Substitutions in a minibinder against an Alcaligenes CdiI immunity protein

A tryptophan on a strand was the most distinctive residue of the site on this target, a CdiI immunity protein domain-containing protein from Alcaligenes. The rest of the site mixed leucines and phenylalanines with small polar residues and charged side chains.

Target sequence: MPLSPANPELSSQEQHALWSNELLEQYGWQFQGETPFAVPLSSLPLLDELFKFVNETIKDSFDRSLFCWTDLKQDSKGLTAWYLGVEDYDEVLEPYIESLSTKALAQSDAVESPPSE

Starting minibinder, 90 residues: NFPRTEEELEEFLRRLQELIIDMALRAIERREAKSERDMEAAGGASEEVRRLDAERLERTRRELMAIAESRFQAFEAKIEAEFAARQAAQ

All structures and binding effects described here were predicted by a model, and none should be taken as an experimental finding.

The starting binder met the site with two helices. Helix 1 laid L16, L19, I20 and M23 over the target's hydrophobic patch around F62 and L66, then brought basic side chains up to target E87, D90, E94 and the tryptophan, W82. Helix 2 contributed L64, I67, R71 and F75. Each candidate carried one substitution in the binder and was compared with its parent, the best design up to that point.

Candidate 1. R30V yielded a binder predicted to grip the target less firmly than the parent. On helix 1, R30 had rested against target D90 and formed salt bridges with D90 and E94. The variant could not be placed reliably, but valine is short and uncharged, so loss of that pairing was the likely cost. Arginine stayed.

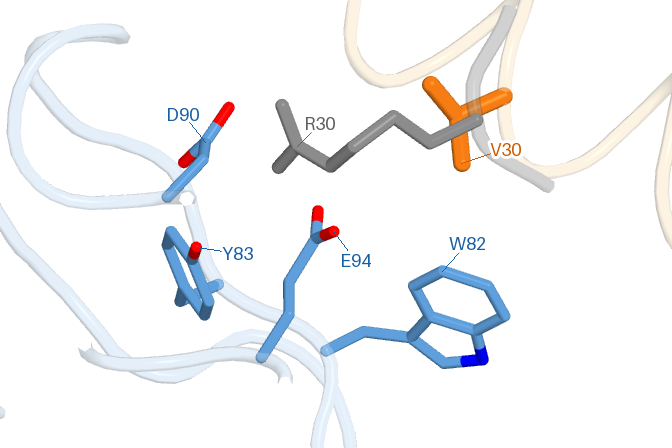
R30V beside target W82, Y83, D90 and E94, with the old side chain in gray, the new one in orange and target residues in blue. Throughout, dashed lines are the polar contacts of just the one model drawn; the description keeps to bonds found in a majority of the models.

Candidate 2. With M23H, predicted recognition of the target deteriorated sharply. M23, on helix 1, had lain across target L66, G85 and V86, and no trustworthy arrangement emerged for the histidine. A rigid, polar ring was probably a poor substitute for a flexible, nonpolar chain on this surface. The parent was retained.

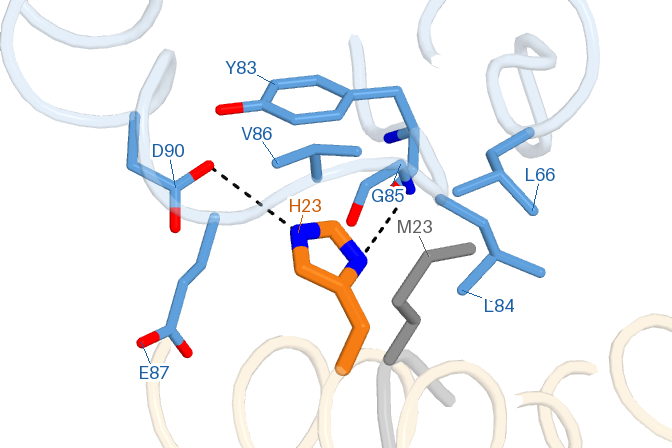
M23H with target L66, Y83, L84, G85, V86, E87 and D90.

Candidate 3. A68L left the design about as good a binder as its parent, by prediction. A68, on helix 2, had made no consistent contact with the target. The leucine reached target L84, as did binder M23 in this variant, but the extra hydrophobic contact brought no evident benefit. The substitution was not carried forward.

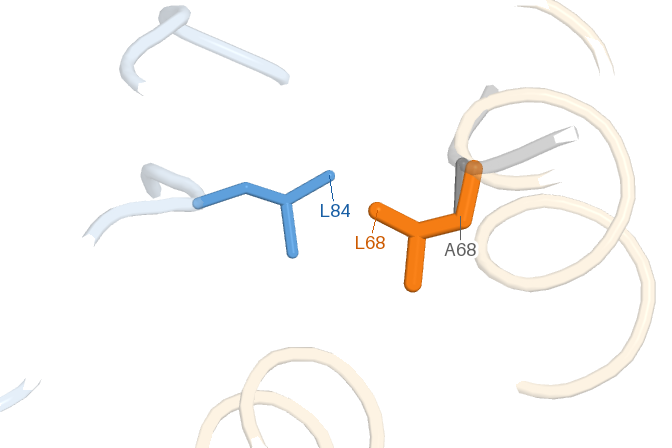
A68L next to target L84.

Candidate 4. The substitution was A24Q, and the computed hold on the target was looser. A24, on helix 1, had only grazed target L84. The glutamine variant's placement was uncertain, so the contacts offered little explanation, although a longer polar chain may have been awkward beside that leucine. Alanine was kept.

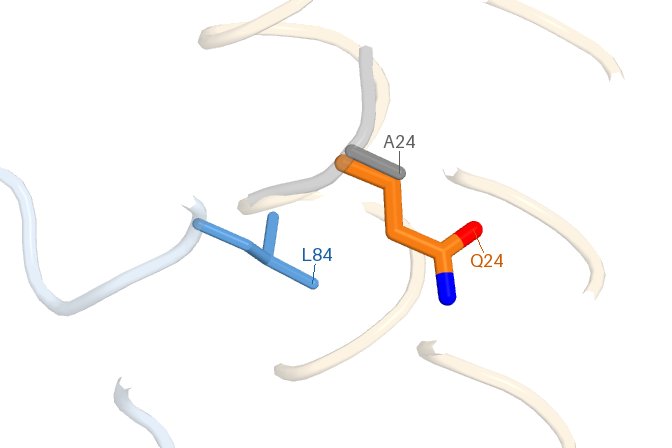
A24Q next to target L84.

Candidate 5. R71P gave a binder expected to grip far less firmly than the parent. From helix 2, R71 had lain against target Q32 and C68 and hydrogen-bonded to the backbone of S65 and F67. The variant had no dependable binding mode. Proline cannot donate those bonds and tends to distort a helix, and either effect could have contributed. The parent stood.

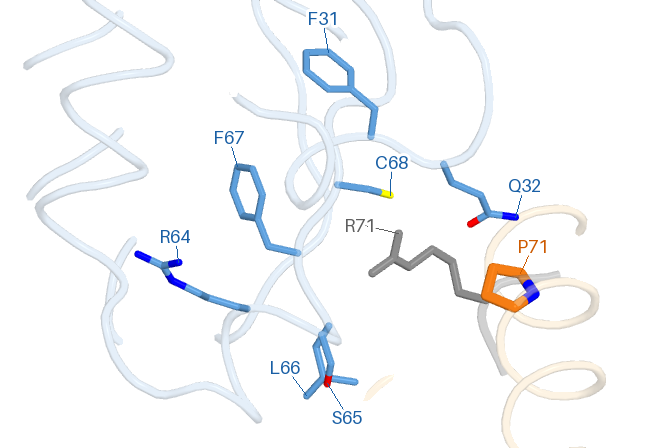
R71P, overlaid on the parent's pose, with target F31, Q32, R64, S65, L66, F67 and C68.

Candidate 6. When R71A was made, modelled recognition deteriorated. This complex was also too uncertain to inspect. Alanine suits a helix but cannot reach the target backbone, which suggested that the arginine side chain itself mattered, and that proline's heavier penalty had included damage to the helix. R71 remained.

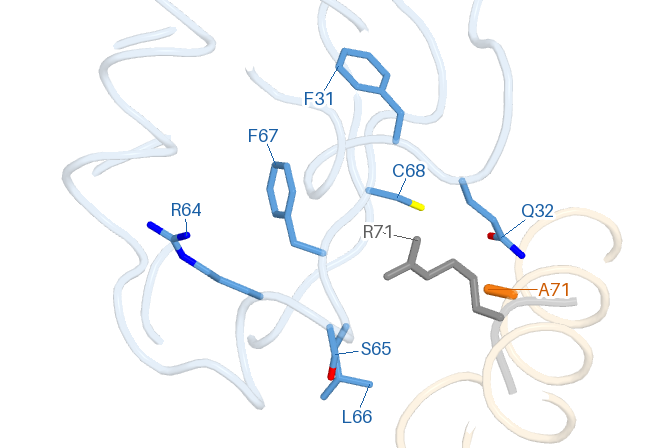
R71A with target F31, Q32, R64, S65, L66, F67 and C68.

Candidate 7. M23L left a weaker predicted binder. Whether leucine could reproduce methionine's contacts with target L66, G85 and V86 was unclear, because the variant did not dock convincingly. It cost less than histidine, so nonpolar character probably helped, while methionine's longer, unbranched shape seemed to matter as well. The substitution was dropped.

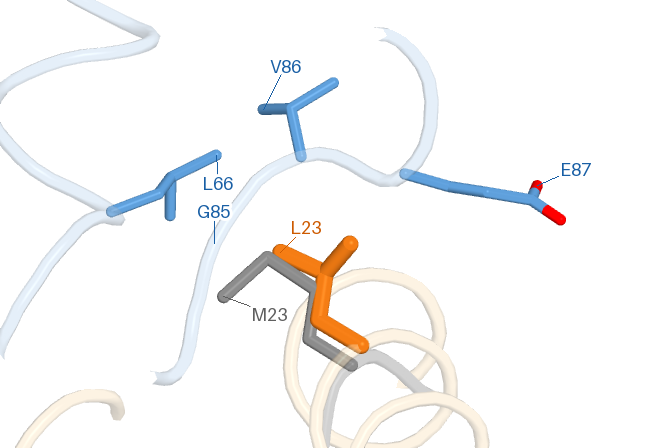
M23L with target L66, G85, V86 and E87.

Candidate 8. The substitution was A27D, and the predicted hold became much tighter. A27, on helix 1, had merely brushed target Y83 and L84, whereas the aspartate hydrogen-bonded to target T70 and sat against L84. Along the same helix, binder R30 gained contact with target Y83, binder R31 a salt bridge with target D71, and binder K34 contact with target T80, although binder R26 lost its salt bridge to target E87. A carboxylate is a good acceptor for a threonine hydroxyl, and this bond plausibly helped seat the helix against the target's strands. This candidate became the parent.

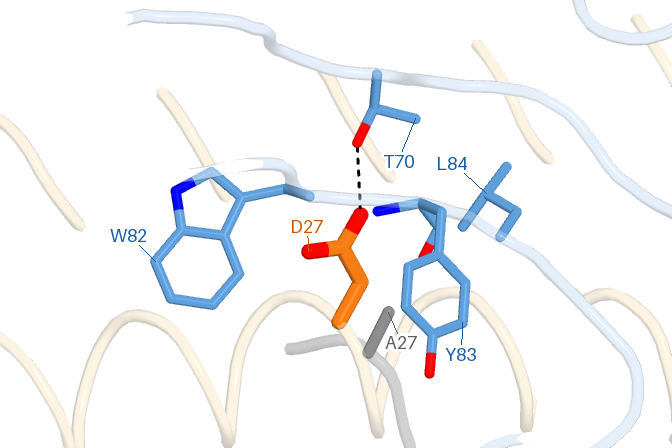
A27D with target T70, W82, Y83 and L84.

Candidate 9. M23Q produced a binder computed to grip far less firmly than the new parent, in which M23 had covered target L66 and G85. The glutamine could not be located with any assurance. It has roughly methionine's length and flexibility, so its polar amide was the likelier problem. Methionine was retained.

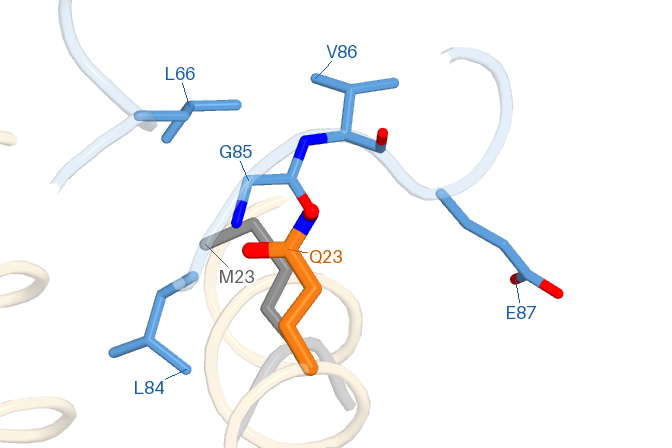
M23Q with target L66, L84, G85, V86 and E87.

Candidate 10. With L64V, predicted recognition improved. L64, on helix 2, had leaned on target T70, while the valine only skimmed target L84. Binder I67 now met T70, binder D27 exchanged contact with L84 for target Y83, and binder R30 settled against target E94. Binder R71 lost a hydrogen bond to the backbone of target L66. Since valine touched so little, the smaller side chain may have helped by making room for its neighbours. L64V was carried forward alongside A27D.

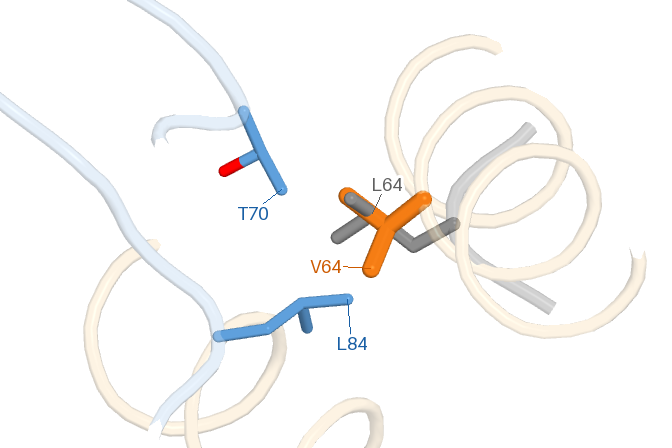
L64V with target T70 and L84.

Candidate 11. D38T made the design a far weaker binder in the prediction. D38, on helix 1, had lain against target K77, which the threonine hardly reached. Removing a negative charge near that lysine was a plausible cause, as was threonine's poorer fit to a helix, but the small change in contacts did not by itself explain so large a loss. Aspartate stayed.

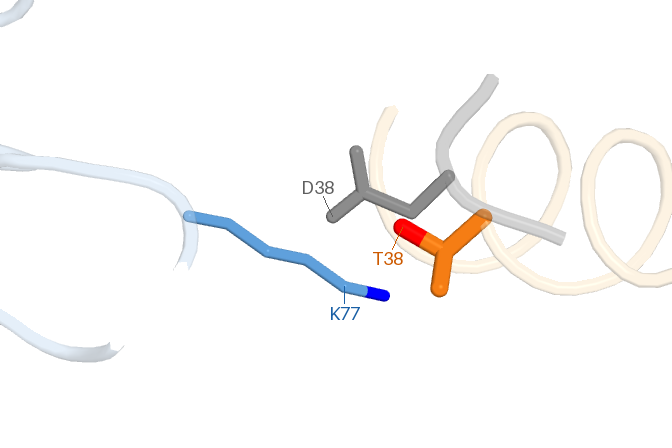
D38T next to target K77.

Candidate 12. The substitution was R31W, and the modelled hold was much looser. R31, on helix 1, had hydrogen-bonded to target T70, formed a salt bridge with D71 and rested on W82. No reliable complex was obtained for the variant. An indole might in principle pack against W82, but it lacks the charge to pair with D71 and may have been too bulky. The parent was unchanged.

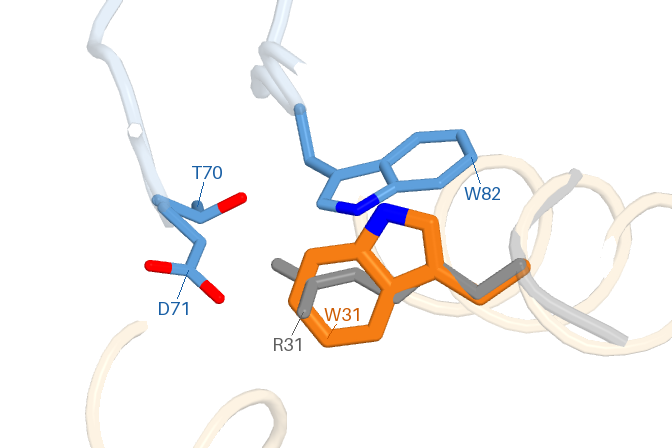
R31W, overlaid on the parent's pose, with target T70, D71 and W82.

Candidate 13. R26V yielded a binder with a far weaker predicted grip. In this parent, R26 on helix 1 had hydrogen-bonded to the backbone of target G85, lain along E87 and formed a salt bridge with D90. Valine kept no stable contact, and binder D27, R30 and K34 lost their packing against target Y83, E94 and T80, respectively. The long, basic side chain thus appeared to steady much of the helix, and it was kept.

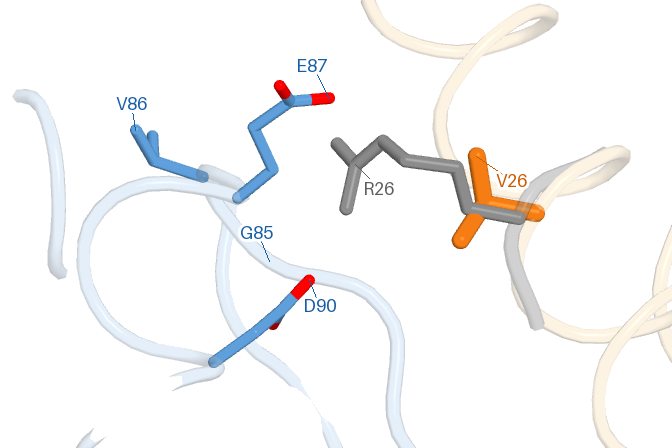
R26V with target G85, V86, E87 and D90.

Candidate 14. When M23Q was made on the parent that now included L64V, computed recognition again deteriorated sharply. This time the contacts could be read: glutamine touched target G85 and hydrogen-bonded to its backbone, but gave up methionine's contact with L66. Binder R26 gained a salt bridge with target E87, while binder D27 and R30 no longer packed against target Y83 and E94. The new polar bonds apparently could not replace hydrophobic cover of L66. The substitution was set aside.

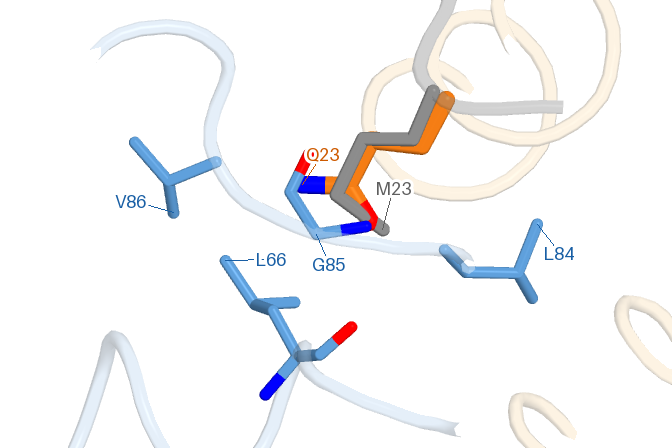
M23Q with target L66, L84, G85 and V86.

Candidate 15. R26E left what was predicted to be a far weaker binder. Its position on the target was unresolved, but glutamate could not donate arginine's hydrogen bond to target G85 and would probably be repelled by E87 and D90. Together with the valine result, this pointed to a need for both reach and positive charge. R26 remained.

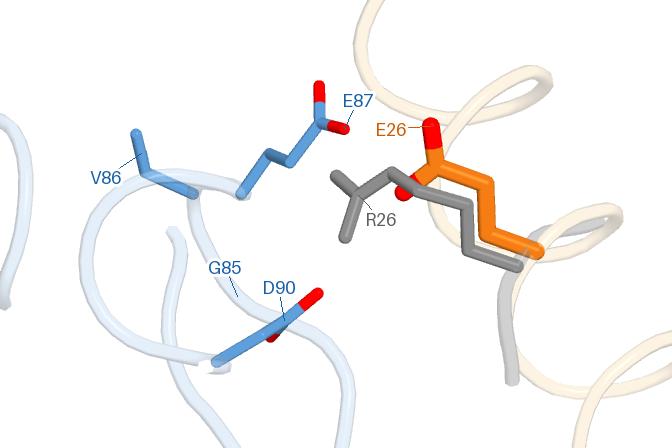
R26E, overlaid on the parent's pose, with target G85, V86, E87 and D90.

Candidate 16. The substitution was F75N, and the expected hold on the target was tighter. F75, on helix 2, had rested on target S65 and L66. Asparagine stayed against S65 and hydrogen-bonded to both its hydroxyl and its backbone. Elsewhere, binder M23 reached target L84, binder R71 bonded to the backbone of target W29, and binder S70 traded a hydrogen bond with target Q32 for packing. Binder D27 and R30 lost packing against target Y83 and E94. A small amide seemed a better partner for the serine than an aromatic ring, and the substitution was kept.

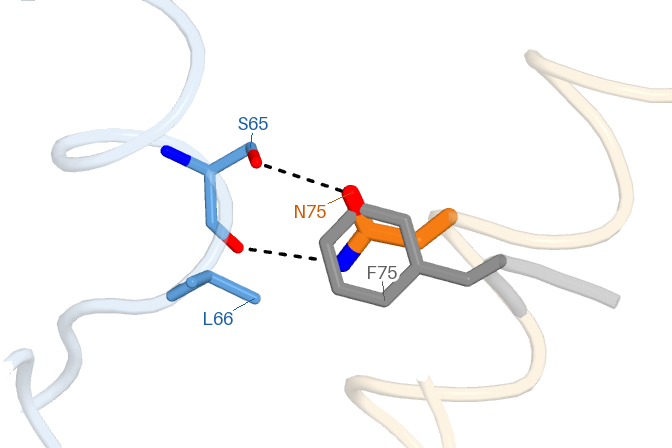
F75N with target S65 and L66.

The best design overall was candidate 16, which combined A27D, L64V and F75N. It was predicted to bind far better than the start, and its interface was modelled with confidence.

Final sequence: NFPRTEEELEEFLRRLQELIIDMALRDIERREAKSERDMEAAGGASEEVRRLDAERLERTRREVMAIAESRFQANEAKIEAEFAARQAAQ

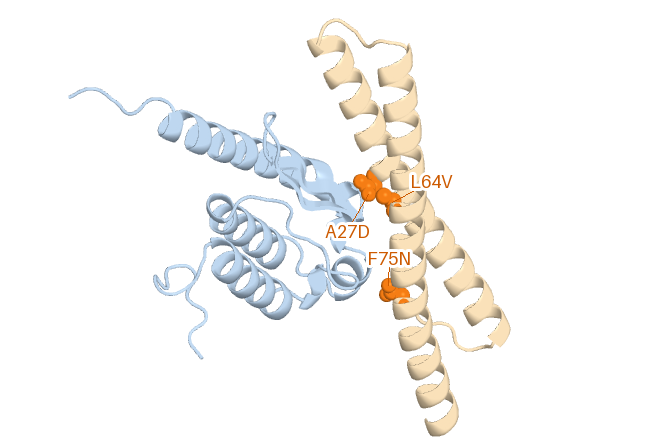
The whole final complex, with the target in pale blue, the binder in pale orange and the side chains changed by A27D, L64V and F75N as orange spheres.

The predictions favored a binder whose helix 1 passed from hydrophobic to charged as it crossed this target. Binder L16, L19 and I20 covered the target's F62 and L66 patch, though they were never varied, and position 23 did best with long, flexible, nonpolar methionine. Arginines suited binder positions 26, 30 and 31, facing the target's acidic E87, D90, E94 and D71 and the ring of W82. Aspartates suited position 27, as an acceptor for target T70, and position 38, opposite target K77.

On helix 2, the predictions favored arginine at 71 to bond with the target backbone, the smaller valine at 64, and asparagine at 75 to pair with target S65, while extra hydrophobic bulk at 68 made little difference. They argued against polar or branched replacements for binder M23, glutamine at 24, proline at 71, and any of the tested substitutions that removed or reversed a charge at the interface.